The target is a thiol:disulfide interchange protein from Alteromonadales.

Target sequence: MYRNFLISIFILLSFNSTVHAVEFTEGDYYIEIEGDATKSKEITEFFSFFCPHCFKQEPLMKELIASLPADATFKKNHVDSMPGQNIEIEQALTKALITADILKVKEKIVAAIFQYIHSDKAKFNDEKEIKNLFLINGVDGDQFDKTFASFSVNTQFKKMQKKTKALRQQGIGSVPTLIINGKYKPVTGKIKSMDEYKKLISYLLNKPA

Starting binder: MSKKELLEKYFLHLMAHPEVGNYFDSSEEERKERGYDKIAEKFKKKEPDKYKKIDKLYKKVIKLLQ

Every structure and binding outcome here is computed, and none is measured.

## Positions 16 and 30

Problem: Does the binder variant A16→P/E30→D enhance binding to the target?

Solution: No, predicted binding is greatly diminished, and the starting design remains the current lead. The backbone of A16, in helix 1, hydrogen-bonds to target T188, while E30, in helix 3, forms a salt bridge with target K121. The variant cannot be placed reliably. Proline may distort the helix, or the shorter aspartate may miss the lysine.

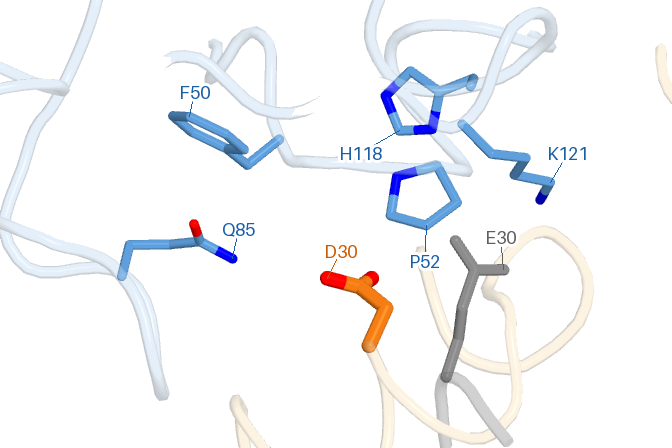
E30→D overlaid on the earlier design's pose, with the old side chain gray, the new one orange, and target residues, including H118 and K121, blue. In every panel, a dashed line is a polar contact in that particular model; a bond that most other predictions lack is treated as absent in the text.

## Positions 14 and 25

Problem: Can you tell whether L14→T/D25→Q damages the interface?

Solution: Yes, binding is expected to suffer. Binder L14 rests against target H53, while D25, in helix 2, touches target P52 and hydrogen-bonds to H53 and K56. The variant's binding mode is uncertain. Threonine offers less hydrophobic surface, and glutamine is longer than aspartate and uncharged, so either could spoil the fit around the histidine.

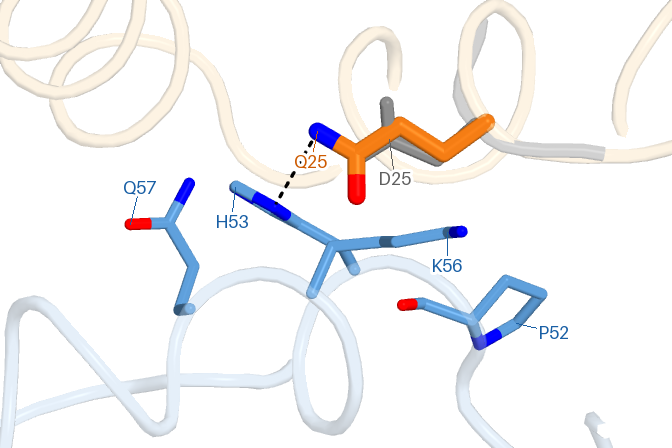
D25→Q beside target P52, H53, K56 and Q57.

## Positions 34 and 36

Problem: Does R34→H/Y36→F weaken or strengthen binding?

Solution: Neither; predicted binding is steady, and the pair is not kept. In helix 3, R34 only grazes target F50, P83 and Q85, whereas histidine hydrogen-bonds to Q85. In helix 4, phenylalanine lies against target P52 as tyrosine does, suggesting that the hydroxyl is dispensable.

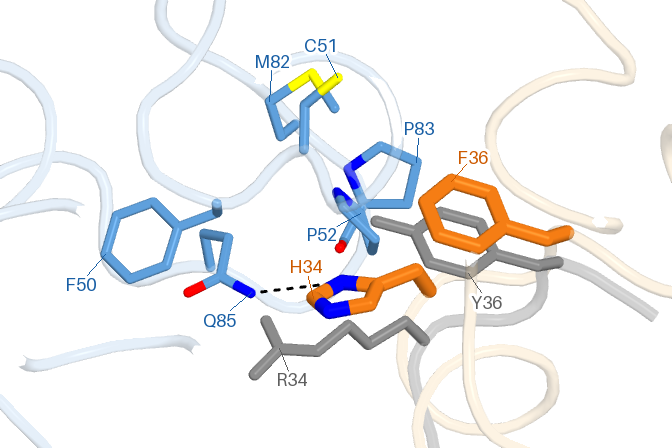
R34→H/Y36→F near target F50, P52, P83 and Q85.

## Position 34

Problem: Is binding enhanced by R34→H alone?

Solution: No, it is essentially unaltered in the prediction, so the current lead stands. Here the histidine merely brushes target Q85, and one marginal contact replaces another.

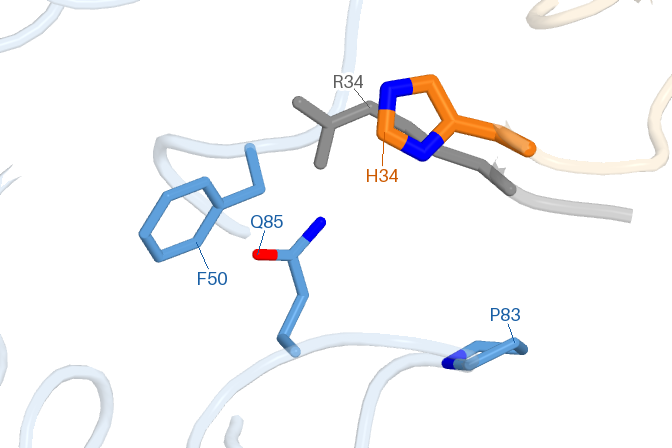
R34→H with target F50, P83 and Q85.

## Position 15

Problem: Would you say that M15→Q damages the interface?

Solution: No, it is predicted to benefit binding, and this variant becomes the current lead. M15, in helix 1, presses against target Q57 and Y197; glutamine only skims these and nearby residues, including H53 and T188. Elsewhere, binder E8 gains a hydrogen bond to the backbone of target M194, and binder F11 gains contact with target Q57 and M194, although binder D25 loses its hydrogen bond to target K56. An amide may suit this partly polar patch and let the helix settle better.

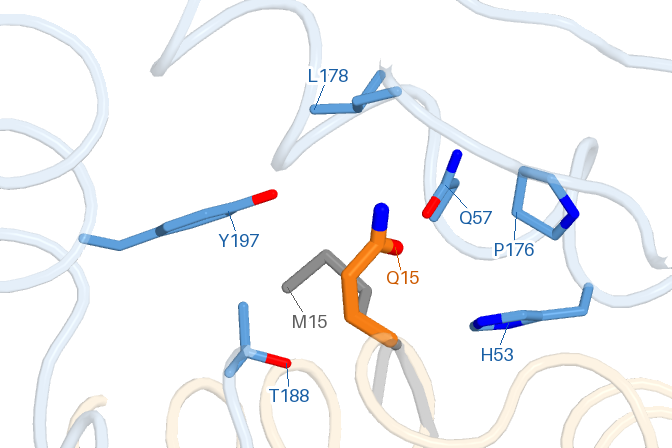
M15→Q among target H53, Q57, T188 and Y197.

## Positions 16 and 22

Problem: Does A16→Y/N22→A weaken or strengthen binding?

Solution: It sharply weakens predicted binding and is set aside. Binder A16 bonds through its backbone to target T188. N22, in helix 2, touches target C51 and P52 and hydrogen-bonds to the backbones of H53 and V175. No dependable complex emerges, perhaps because tyrosine crowds a close approach or because alanine cannot supply the amide's bonds.

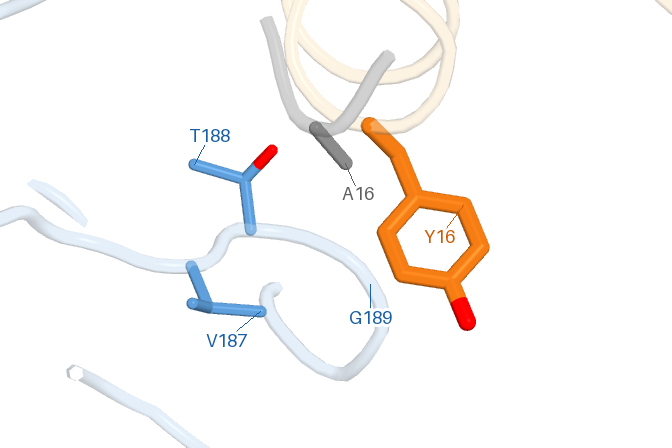
A16→Y beside target V187, T188 and G189.

## Positions 19 and 25

Problem: Is binding enhanced by E19→L/D25→S?

Solution: No, modelled binding is much diminished. The binder's loop residue E19 hardly reaches target S174, but D25 nestles against target P52, H53 and K56, hydrogen-bonding to the histidine. The variant's placement is unresolved. Serine's shorter reach and lack of charge could be responsible, though the leucine cannot be excluded.

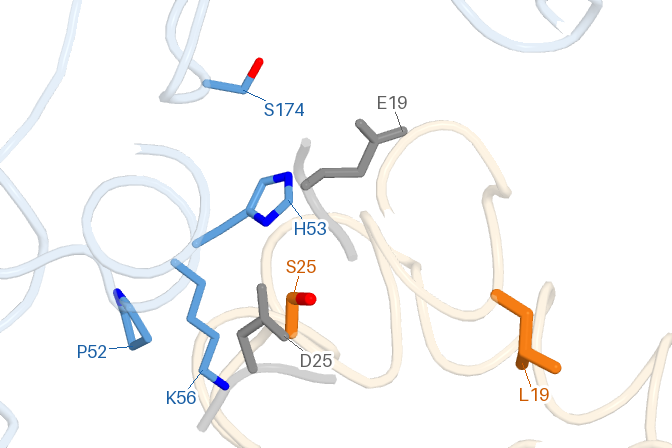
E19→L/D25→S with target P52, H53, K56 and S174.

## Positions 8 and 11

Problem: Can you tell whether E8→D/F11→W damages the interface?

Solution: No, binding is expected to benefit, and both changes join Q15 in the current lead. In helix 1, tryptophan keeps phenylalanine's contacts with target Q57, L60, M194 and Y197, reaches M61, and hydrogen-bonds to Q57. Its larger ring and NH group seem suited to a hydrophobic patch with a polar edge.

Binder D8 still touches target M194 but loses the bond to its backbone, and remains near the like-charged target E63. Binder K4 gains a salt bridge to that glutamate, while binder P18 loses contact with target P176. The tryptophan is a tempting explanation, but neither change is tested alone.

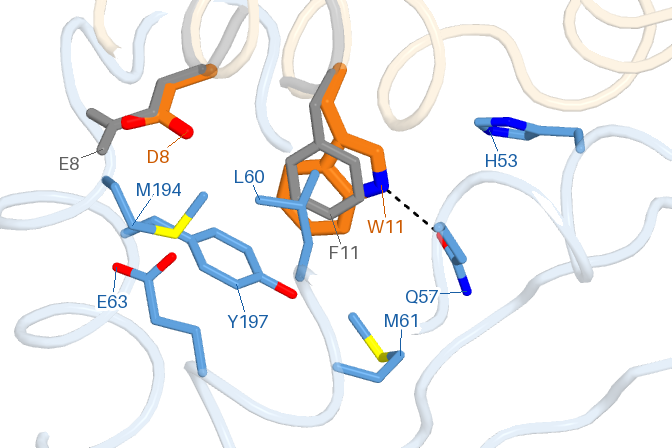
E8→D/F11→W with target Q57, L60, M61, E63, M194 and Y197.

## Positions 18 and 25

Problem: Does P18→L/D25→W weaken or strengthen binding?

Solution: It weakens computed binding severely. Binder P18 sits against target S174, and binder D25 hydrogen-bonds to target H53. The variant has no trustworthy placement. Leucine may loosen the loop, while tryptophan may be too bulky for the aspartate's niche.

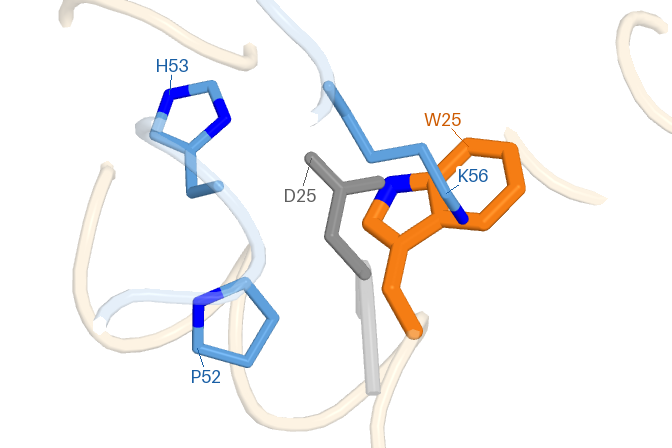
D25→W overlaid on the earlier design's pose, beside target P52, H53 and K56.

## Positions 15 and 30

Problem: Is binding enhanced by Q15→L/E30→N?

Solution: No, it is predicted to fall steeply. Binder position 15 trades contact with target T188 for Y197, and position 30 gives up its faint touch on target P52 and H118. Binder S26 also leaves target P52, and binder R34 loses a hydrogen bond to the backbone of target F50. Since glutamine also outperforms methionine, position 15 may prefer a neutral polar group, although the paired change clouds that inference.

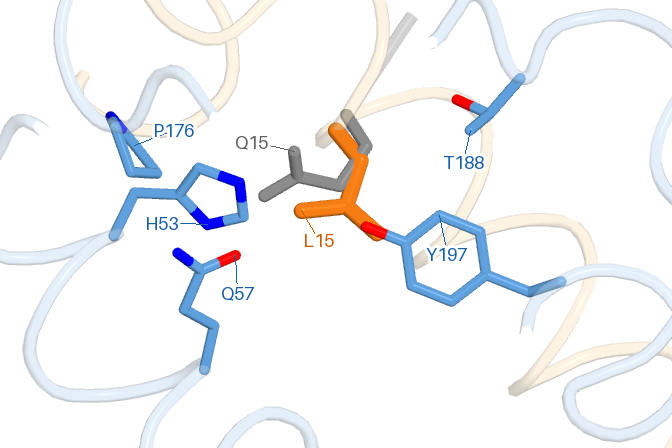
Q15→L among target H53, Q57, T188 and Y197.

## Position 12

Problem: Would you say that L12→F damages the interface?

Solution: No, predicted binding holds, though the current lead keeps leucine. Both side chains, in helix 1, meet target T188, I191, S193 and Y197, with a backbone hydrogen bond to T188; phenylalanine also reaches L60 and M194. Binder Q15 gains a bond to target Y197. However, binder W11 gives up target Q57 for contact with K56 and P59, and binder D8 leaves target M194. Gains and losses appear to cancel.

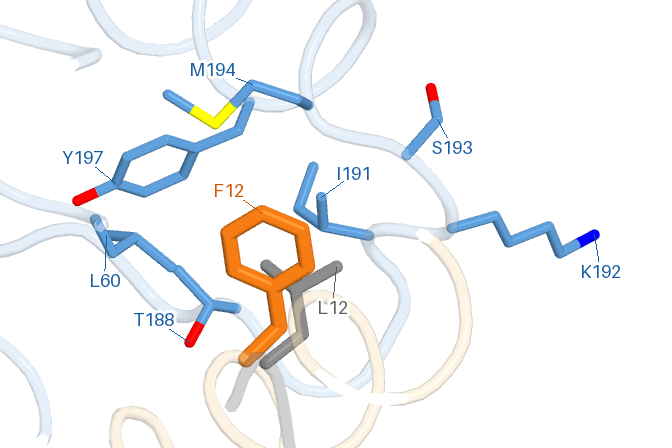
L12→F among target L60, T188, I191, M194 and Y197.

## Positions 22 and 36

Problem: Does N22→A/Y36→F weaken or strengthen binding?

Solution: It weakens modelled binding. Both positions still touch target P52, but alanine forfeits the hydrogen bonds to the backbones of target H53 and V175. That loss is the likelier cause, because Y36→F is tolerated in an earlier pairing.

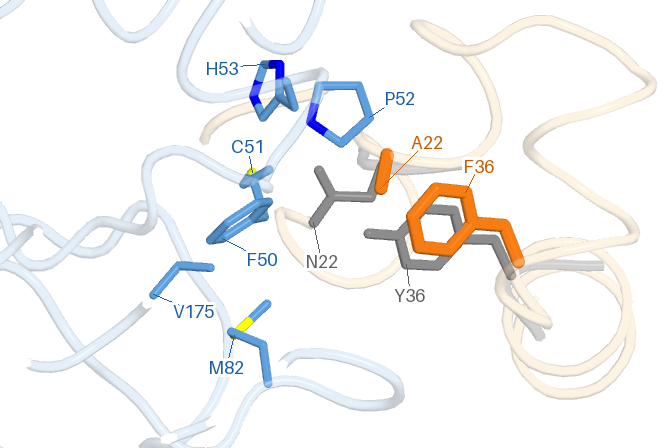
N22→A/Y36→F with target C51, P52, H53 and V175.

## Positions 15 and 22

Problem: Is binding enhanced by Q15→K/N22→F?

Solution: No, expected binding is greatly diminished. In the current lead, Q15 touches target T188 and N22 bonds to the target's backbone; the variant finds no convincing fit. Lysine may bring charge into a sheltered site, and phenylalanine adds bulk without replacing the amide's hydrogen bonds.

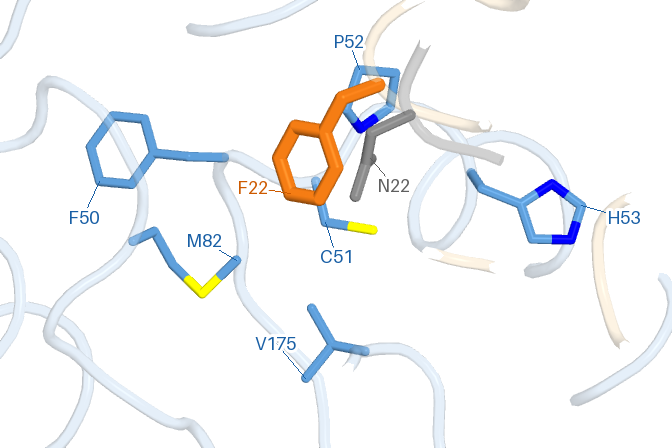
N22→F near target C51, P52, H53 and V175.

## Positions 26 and 36

Problem: Can you tell whether S26→V/Y36→N damages the interface?

Solution: Yes, predicted binding suffers badly. The binder's loop residue S26 and its Y36 both lean on target P52, and the new contacts cannot be assigned reliably. Aromatic rings stack well on proline, so losing the ring may matter, or the branched valine may strain the loop.

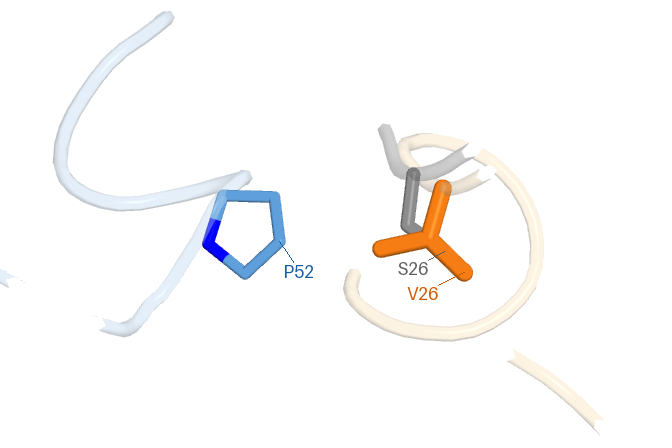
S26→V beside target P52.

## Positions 13 and 34

Problem: Does H13→M/R34→N weaken or strengthen binding?

Solution: It strengthens predicted binding, and both changes enter the current lead. Position 13, in helix 1, has no lasting target contact before or after. Position 34 exchanges a hydrogen bond to the backbone of target F50 for one to Q85. Binder Q15 gains a bond to target H53, while binder W11 and S26 lose close packing with target Q57 and P52, respectively. The rearranged polar contacts may help, but an indirect effect of the methionine remains possible.

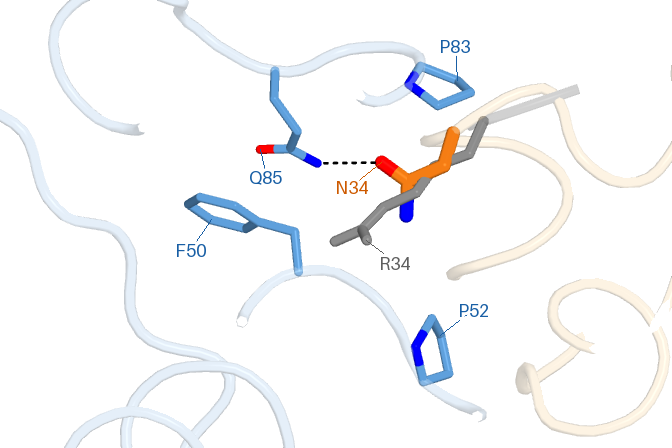
R34→N with target F50, P52, P83 and Q85.

## Position 12 revisited

Problem: With M13 and N34 now in the binder, is binding enhanced by L12→F?

Solution: No, computed binding is greatly diminished, and leucine stays. Phenylalanine again adds target L60 and M194 to leucine's contacts. Binder W11 again loses its hydrogen bond to target Q57, and binder D8 parts from target M194 and E63. This time no new contacts appear elsewhere. That only partly explains so large a drop, but a change tolerated in one background can evidently be costly in another.

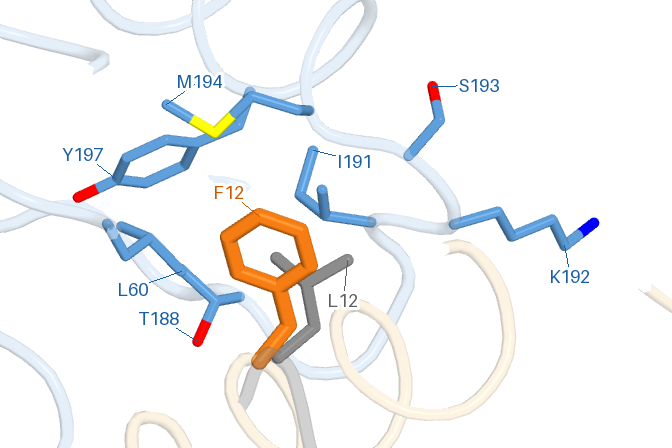
L12→F beside target L60, I191, S193, M194 and Y197.

## What the target wants

The best design carries E8→D/F11→W/H13→M/M15→Q/R34→N. It is predicted to bind far better than the start, with a confidently modelled interface.

Final binder: MSKKELLDKYWLMLQAHPEVGNYFDSSEEERKENGYDKIAEKFKKKEPDKYKKIDKLYKKVIKLLQ

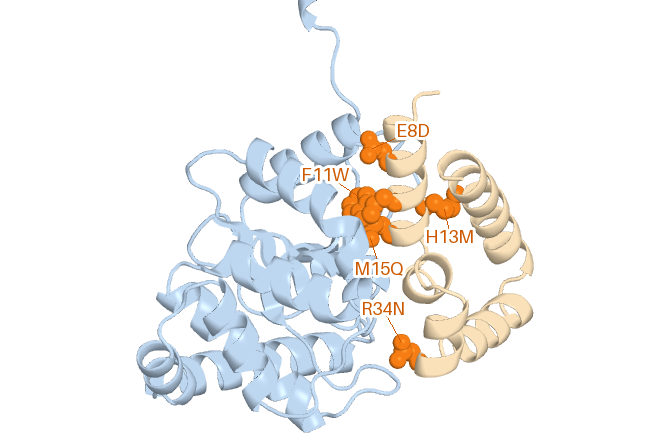
The final complex, with the target pale blue, the binder pale orange, and side chains that differ from the start as orange spheres.

Along binder helix 1, the predictions favor tryptophan at 11, covering target L60, M61, M194 and Y197 while bonding to Q57. They favor leucine at 12 against target I191 and Y197, and glutamine at 15, bonding to target H53 and Q57. Binder L14, A16 and P18 remain against target H53, T188 and S174, respectively, and binder K4 pairs with target E63.

Around target P52 and H53, the favored binder offers a small amide at 22, a short acid at 25 and an aromatic ring at 36, with asparagine at 34 reaching target Q85.

The predictions discourage replacing binder N22 or D25, putting proline or bulk at 16, placing a hydrophobic or positive side chain at 15, enlarging 12, or removing the ring at 36. Most of these preferences rest on paired changes, so the evidence is most direct for glutamine over methionine at 15 and, in the final design, leucine over phenylalanine at 12.